Student: The target is an EndoU domain-containing protein from Bacillus cereus: MRRNRLIGFELEIKVLQVCEVNPENGVYRAKVKVGDQVKGAPSTFFPNDWSRTEVLKAIEEAYGNARFQAGSSNAYIGVTSNGMKIRMFLTPNRKIILAFPIYKR

The starting nanobody is: QVQLVESGGGLVQTGDSLRLSCAASGRTSSLKVMGWFRQAPGKERELVAAIWLSNDITYYADFAKGRFTISRDNAKNMLYLRMSSLKPEDTAVYYCAALERNTINARPEKYDYWGQGTQVTVSS

Co-folded model of the target and the binder:
């Protein structure tokens, strides 16, 4: 059976090495590969054991208090009740395009 | 339900290498992360290195990078810590730890299972 890489082939993010782990909340930074390319800077991730539902709840909670990040075009920062900061990028009608946690040392 | 037993500690000289072993037994299929912690006299227990068991992706504390290597033998349920270029400040009790949650965590209280510890003493 011929394996067709085109059917399953998409650019994907693969974690190569964990660089830093926040001891308080489990947010981590890791060196990653996007497709065949190693990214030049580490990426920041929600805790690895969080479900999709937990991630969405945290984003929703932070969205409820999100404030515009001065100097950006569409970035906002909100905070969960347990102190996790989340950066969000919003459309003009305030729909979330992208969200990720902010790593603090 | 899971037992962890460390071995391989001892007295060594500055610059020496040493390999620690941790034998895991019992219901090991539930484990998602294993790691090594250390505790020096008068200090808090700190994470040295950790590994996700599903894919062998690793983490090293800053003091361990370039000197220590975490590895495992899945067939034997063994976790290893190879330590090289040892310094007196590496003197500590080293603990094997395991976690059923699939996240590397630096906080010792998050780990479900612990070994008894093995002493490593590095003389000048």
């Amino acid at each position: 059976m011929r394996r067709n890489r085109l059917i399953g082939f998409e650019l994907e993010i693969k974690v190569l090495q964990v660089c830093e782990v926040n001891p308080e909340n489990g947010v981590y930074r890791a060196k990653v590969k996007v497709g065949d390319q190693v990214k030049g800077a580490p990426s920041t991730f929600f805790p690895n054991d969080w479900s999709r539902t937990e991630v969405l709840k945290a984003i929703e909670e932070a969205y409820g208090n999100a404030r515009f990040q001065a100097g950006s075009s569409n970035a906002y920062i909100g905070v969960t009740s347990n102190g996790m900061k989340i950066r969000m990028f919003l459309t003009p009608n305030r729909k979330i395009i992208l969200a990720f946690p902010i790593y603090k040392r | 339900q899971v037992q962890l037993v460390e071995s391989g500690g001892g007295l060594v000289q500055t610059g020496d290498s040493l390999r620690l072993s941790c034998a895991a037994s019992g219901r090991t299929s539930s484990l998602k992360v294993m790691g090594w912690f250390r505790q020096a006299p008068g200090k808090e227990r700190e994470l040295v290195a950790a590994i996700w068991l599903s894919n062998d992706i690793t983490y090293y504390a800053d003091f361990a990078k370039g000197r220590f290597t975490i590895s495992r033998d899945n067939a034997k349920n063994m976790l290893y810590l190879r330590m090289s270029s040892l310094k007196p400040e590496d003197t500590a009790v080293y603990y094997c730890a395991a976690l059923e949650r699939n996240t590397i965590n630096a906080r010792p209280e998050k780990y479900d299972y612990w070994g008894q510890g093995t002493q490593v003493t590095v003389s000048s």

Tutor: All the structures and binding outcomes here are computed predictions, not measurements.

Student: Numbering sequentially along each chain, the first mutant has threonine in place of the nanobody's Tyr59, a CDR2 residue lying against target Val18, Cys19, Glu20 and Val21. How does it stack up?

Tutor: Far behind in predicted binding, with no reliable placement on the target. Threonine is probably too short to cover that stretch of strand.

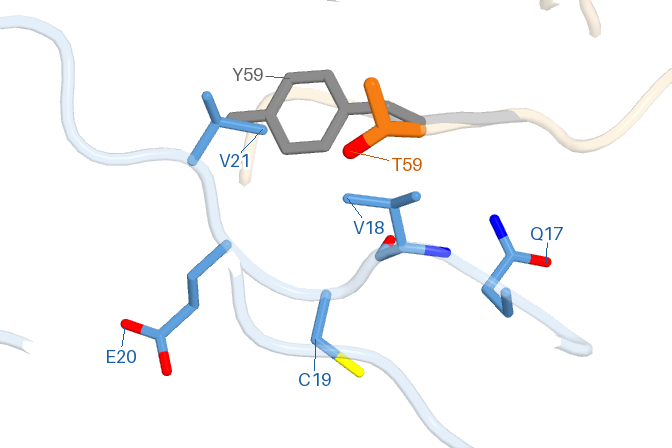
Threonine in place of Tyr59, overlaid on the parent pose by target residues Gln17 to Val21, with old side chain gray, new orange and target blue. The close-ups each come from a single predicted structure, whose polar contacts are dashed; some don't hold up in repeat predictions, and the text doesn't count them.

Student: In CDR3, Asn105 only grazes target Val21 and Pro23. With aspartate in its place, is binding tighter, looser or the same?

Tutor: Much looser, by prediction, and the pose becomes uncertain. Such light contacts don't explain that, though a negative charge may sit poorly near target Glu24.

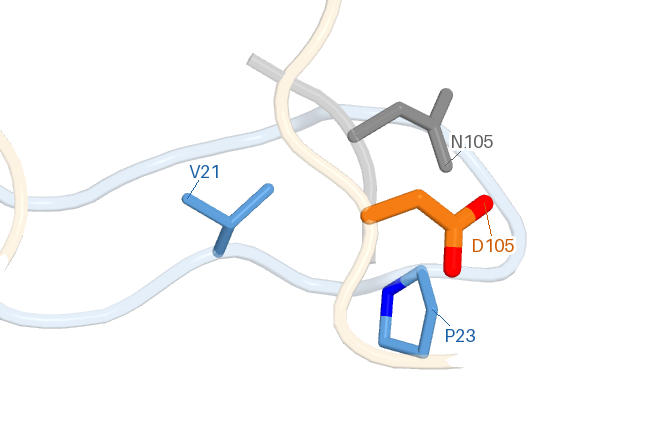
Aspartate in place of Asn105, with target Val21 and Pro23.

Student: Our Thr58 hydrogen-bonds to target Gln17 and pairs backbone to backbone with Val18. Should glycine in its place go into affinity maturation?

Tutor: No, it is predicted to undermine binding, and no dependable pose emerges. Glycine lacks the hydroxyl, and its flexibility may loosen the backbone pairing.

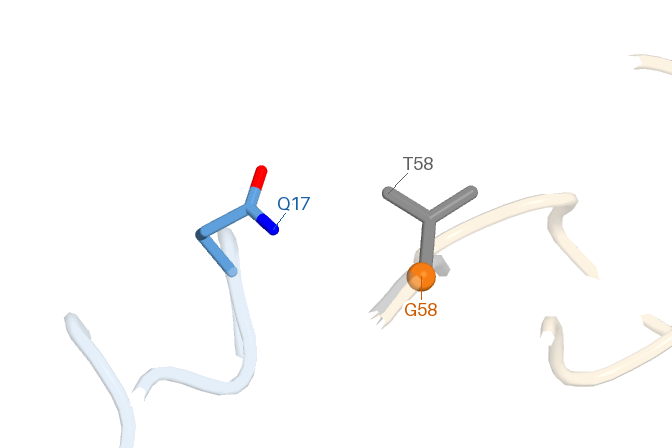
Glycine in place of Thr58, with target Gln17.

Student: What is the effect of tyrosine in place of Arg101, the CDR3 residue that forms a salt bridge with target Asp49?

Tutor: Strongly negative in the model, which no longer settles on a binding mode. A neutral ring presumably cannot replace that charge pair.

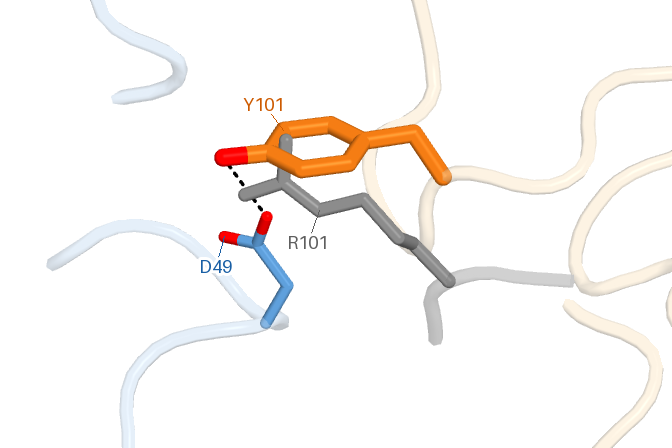
Tyrosine in place of Arg101, with target Asp49.

Student: Our Ala106 just brushes target Val21 and Pro23. How does leucine in its place compare?

Tutor: Ahead in predicted binding. Leucine rests against Val21, probably burying nonpolar surface that alanine could hardly reach. This mutant becomes the parent sequence.

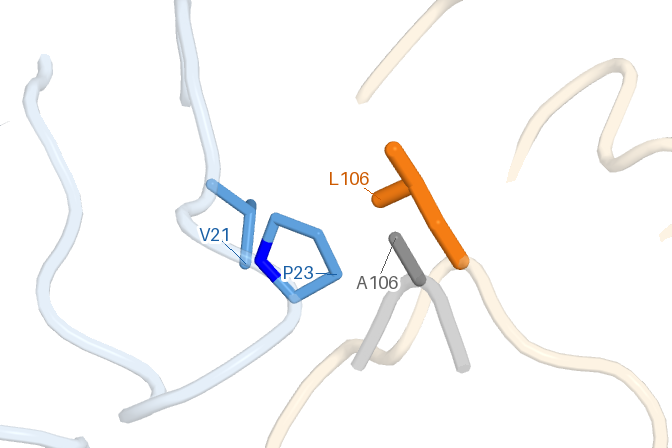
Leucine in place of Ala106, with target Val21 and Pro23.

Student: Next door, Arg107 leans on target Pro23 and forms a salt bridge with Glu24. What's the verdict on isoleucine in its place?

Tutor: Looser, the prediction says. Isoleucine keeps the Pro23 contact but loses the salt bridge, which suggests that packing alone is not enough here.

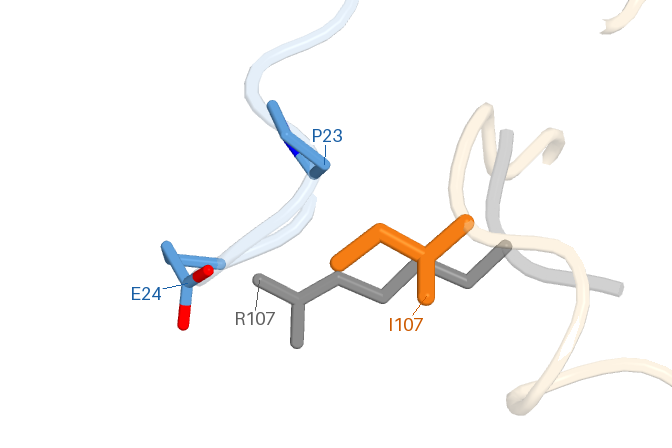
Isoleucine in place of Arg107, with target Pro23 and Glu24.

Student: Now two swaps: leucine in place of Tyr59, which in this parent touches target Val18 and Cys19, and arginine in place of Asn102, whose backbone hydrogen-bonds to target Asn48 and Asp49. Are they worth including?

Tutor: No, predicted binding falls steeply, leaving no trustworthy pose. Leucine may cover too little of the strand, or arginine may crowd the loop; the pair doesn't tell us which.

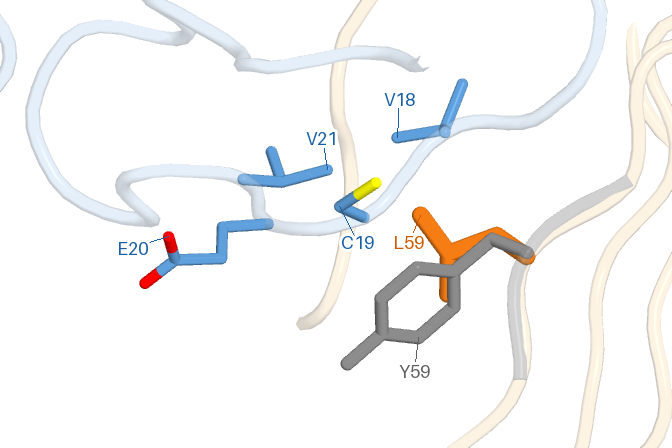
Leucine in place of Tyr59, overlaid on the parent pose by target Val18 to Val21.

Student: Back to Arg107, with its hold on target Pro23 and Glu24. What does asparagine in its place do?

Tutor: The computed effect is sharply negative, and the placement is unclear. Asparagine lacks the charge, as isoleucine does, and probably also packs less well on the proline.

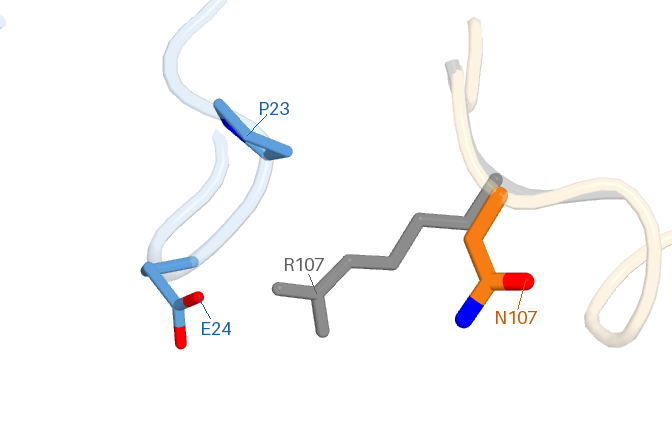
Asparagine in place of Arg107, overlaid on the parent pose by target Pro23 and Glu24.

Student: Take phenylalanine in place of Trp52, which sits against target Val18, Tyr28 and Asn48, plus aspartate in place of Thr58, which now keeps just its backbone pairing with Val18. Where does that mutant stand?

Tutor: Far behind the parent sequence, as modelled, without a convincing pose. The smaller ring could lose packing, or aspartate could disturb the pairing, since it generally suits strands poorly.

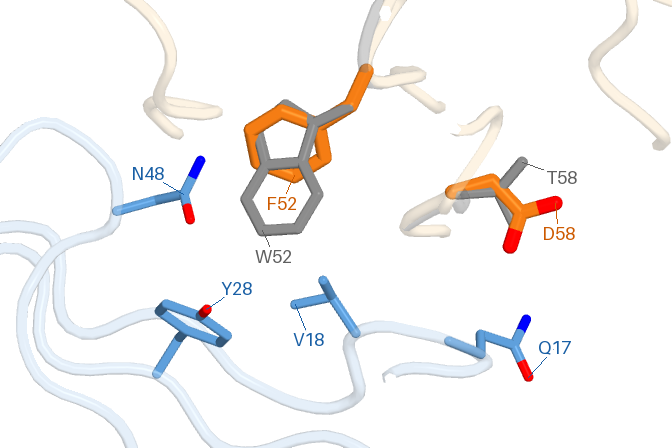
Phenylalanine in place of Trp52 and aspartate in place of Thr58, overlaid on the parent pose by target Gln17, Val18, Tyr28 and Asn48.

Student: And phenylalanine in place of Trp52 alone, at that same patch: tighter or looser?

Tutor: About the same, by prediction, so the parent sequence stays. Phenylalanine retains only the contact with target Asn48, which apparently suffices. That points to aspartate, alone or in combination, as the previous mutant's problem.

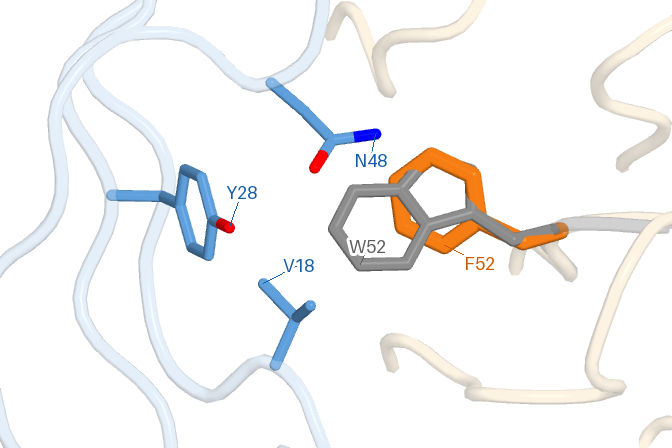
Phenylalanine in place of Trp52, with target Val18, Tyr28 and Asn48.

Student: Should we adopt phenylalanine in place of Tyr59, on target Val18 and Cys19, together with histidine in place of Asn102, bonded to target Asn48 and Asp49?

Tutor: No, expected binding is far weaker, and the docking is unresolved. Either the tyrosine's hydroxyl or the asparagine's compact shape could matter, but neither swap is isolated.

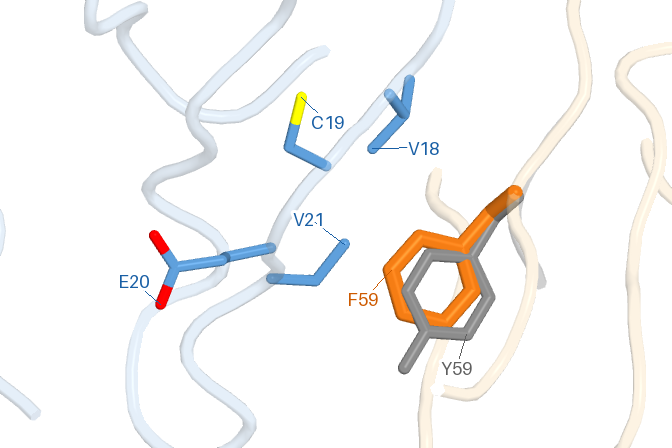
Phenylalanine in place of Tyr59, with target Val18 to Val21.

Student: In CDR2, Ile57 nestles against target Val15 and Gln17. What's the effect of phenylalanine in its place?

Tutor: Heavily negative in the prediction, with no clear pose. The ring may be too bulky beside the paired strands.

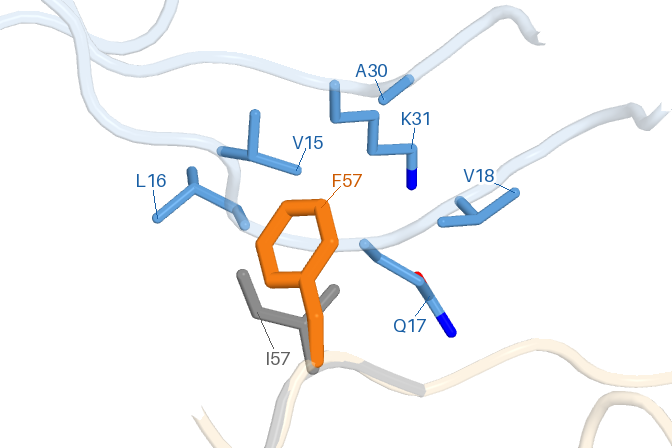
Phenylalanine in place of Ile57, overlaid on the parent pose by target Val15 to Val18, Ala30 and Lys31.

Student: How about leucine in place of our Glu100, which has no lasting target contact, with valine in place of Leu106, which touches target Val21?

Tutor: Predicted binding comes out ahead, and both swaps join the parent sequence. Leu100 also makes no lasting contact, while Val106 rests on target Pro23. Our Ile104 now meets Val21, and our Asn105 lies against Pro23 and hydrogen-bonds to its backbone. CDR3 may be seated better, or shedding a negative charge may suit this acidic surface; neither swap can take sole credit.

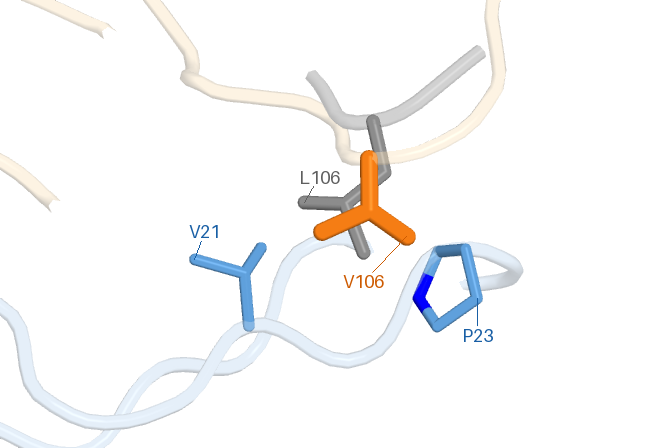
Valine in place of Leu106, with target Val21 and Pro23.

Student: Our Thr103 lies against target Asp49. Your verdict on arginine in its place?

Tutor: Tighter, in the model, so it is carried forward. Arginine forms a salt bridge with Asp49 and also stretches along target Gly26 and Pro47. Our Asn102 gains a side-chain hydrogen bond to target Asn48, although Ile104 leaves Val21. Reach and complementary charge probably both help.

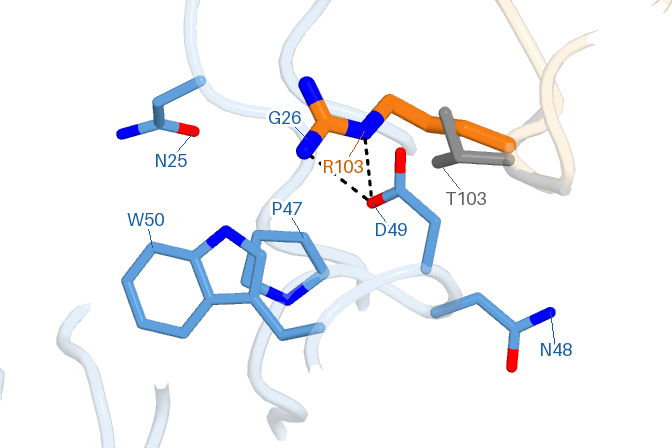
Arginine in place of Thr103, with target Asn25, Gly26 and Pro47 to Trp50.

Student: Should tyrosine go in place of that Arg103, given its contacts with target Gly26, Pro47 and Asp49?

Tutor: No, it is predicted to weaken binding greatly. Tyrosine touches only Asp49, without a salt bridge. Our Asn102 loses its new bond and Asn105 lets go of target Pro23, so the ring seems to unsettle the wider loop.

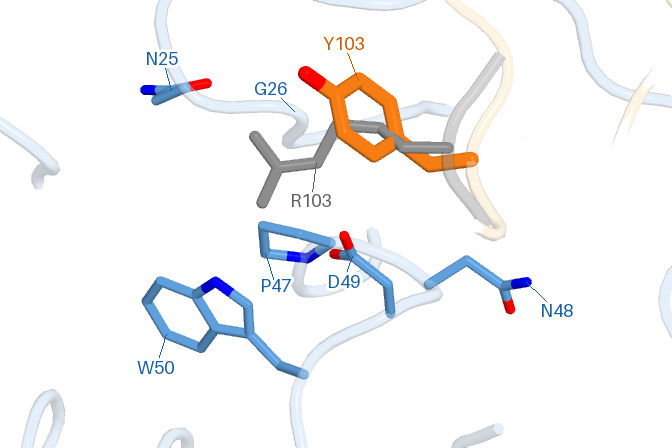
Tyrosine in place of Arg103, with target Asn25, Gly26 and Pro47 to Trp50.

Student: Our Asn105 now touches target Pro23 and hydrogen-bonds to its backbone. What's the effect of methionine in its place?

Tutor: Very negative, as computed. Methionine makes no stable contact, our Arg107 slips off Pro23, and Asn102 loses its side-chain bond to target Asn48. The amide probably anchors the loop by donating a hydrogen bond, which neither methionine nor aspartate can do.

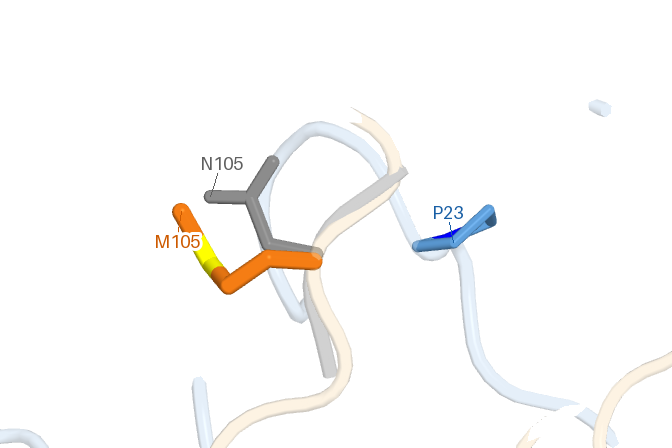
Methionine in place of Asn105 near target Pro23, with the parent overlaid on the new pose.

Student: How does serine in place of Thr58, the backbone partner of target Val18, stack up?

Tutor: Roughly level in predicted binding, so threonine stays. Serine preserves the pairing, suggesting that the methyl group adds little.

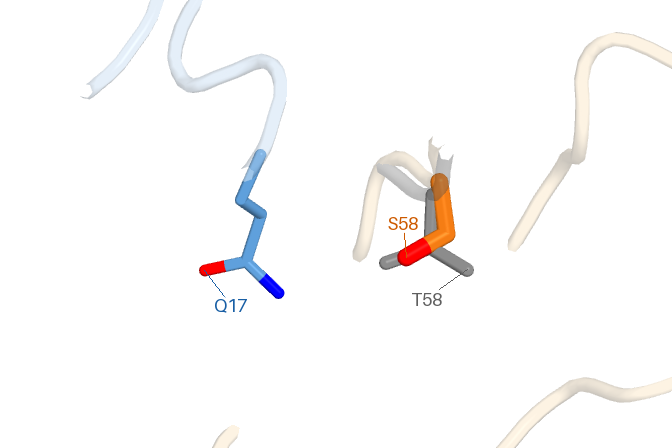
Serine in place of Thr58, with target Gln17.

Student: Which design is best overall?

Tutor: The one with Leu100, Arg103 and Val106. Its modelled interface is confident, and it is predicted to bind far better than the starting nanobody: QVQLVESGGGLVQTGDSLRLSCAASGRTSSLKVMGWFRQAPGKERELVAAIWLSNDITYYADFAKGRFTISRDNAKNMLYLRMSSLKPEDTAVYYCAALLRNRINVRPEKYDYWGQGTQVTVSS

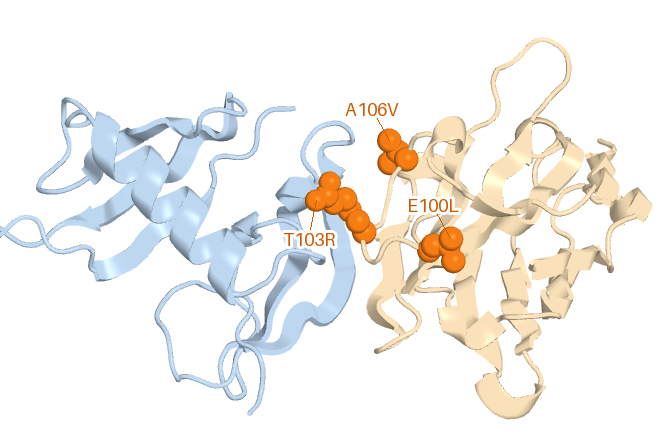
The final complex, with target pale blue, nanobody pale orange and side chains that differ from the start as orange spheres.

Student: So what does this target want from a binder?

Tutor: Along the target's strand from Val15 to Cys19, the predictions favor CDR2 with isoleucine at 57, threonine or serine at 58, and tyrosine at 59. Nearby, position 52 accepts tryptophan or phenylalanine.

For the target's acidic loops, they favor arginines in CDR3: 101 and 103 for Asp49, and 107 for Glu24. They also favor asparagine at 105 to hold the backbone of target Pro23, and a nonpolar side chain larger than alanine at 106. Asn102 bonds to target Asn48 and Asp49 and is worth keeping, though it is never swapped alone; Leu100 likewise appears only as part of a pair.

On the binder, the predictions argue against neutral replacements for those arginines, phenylalanine at 57, glycine and probably aspartate at 58, threonine at 59, and aspartate or methionine at 105.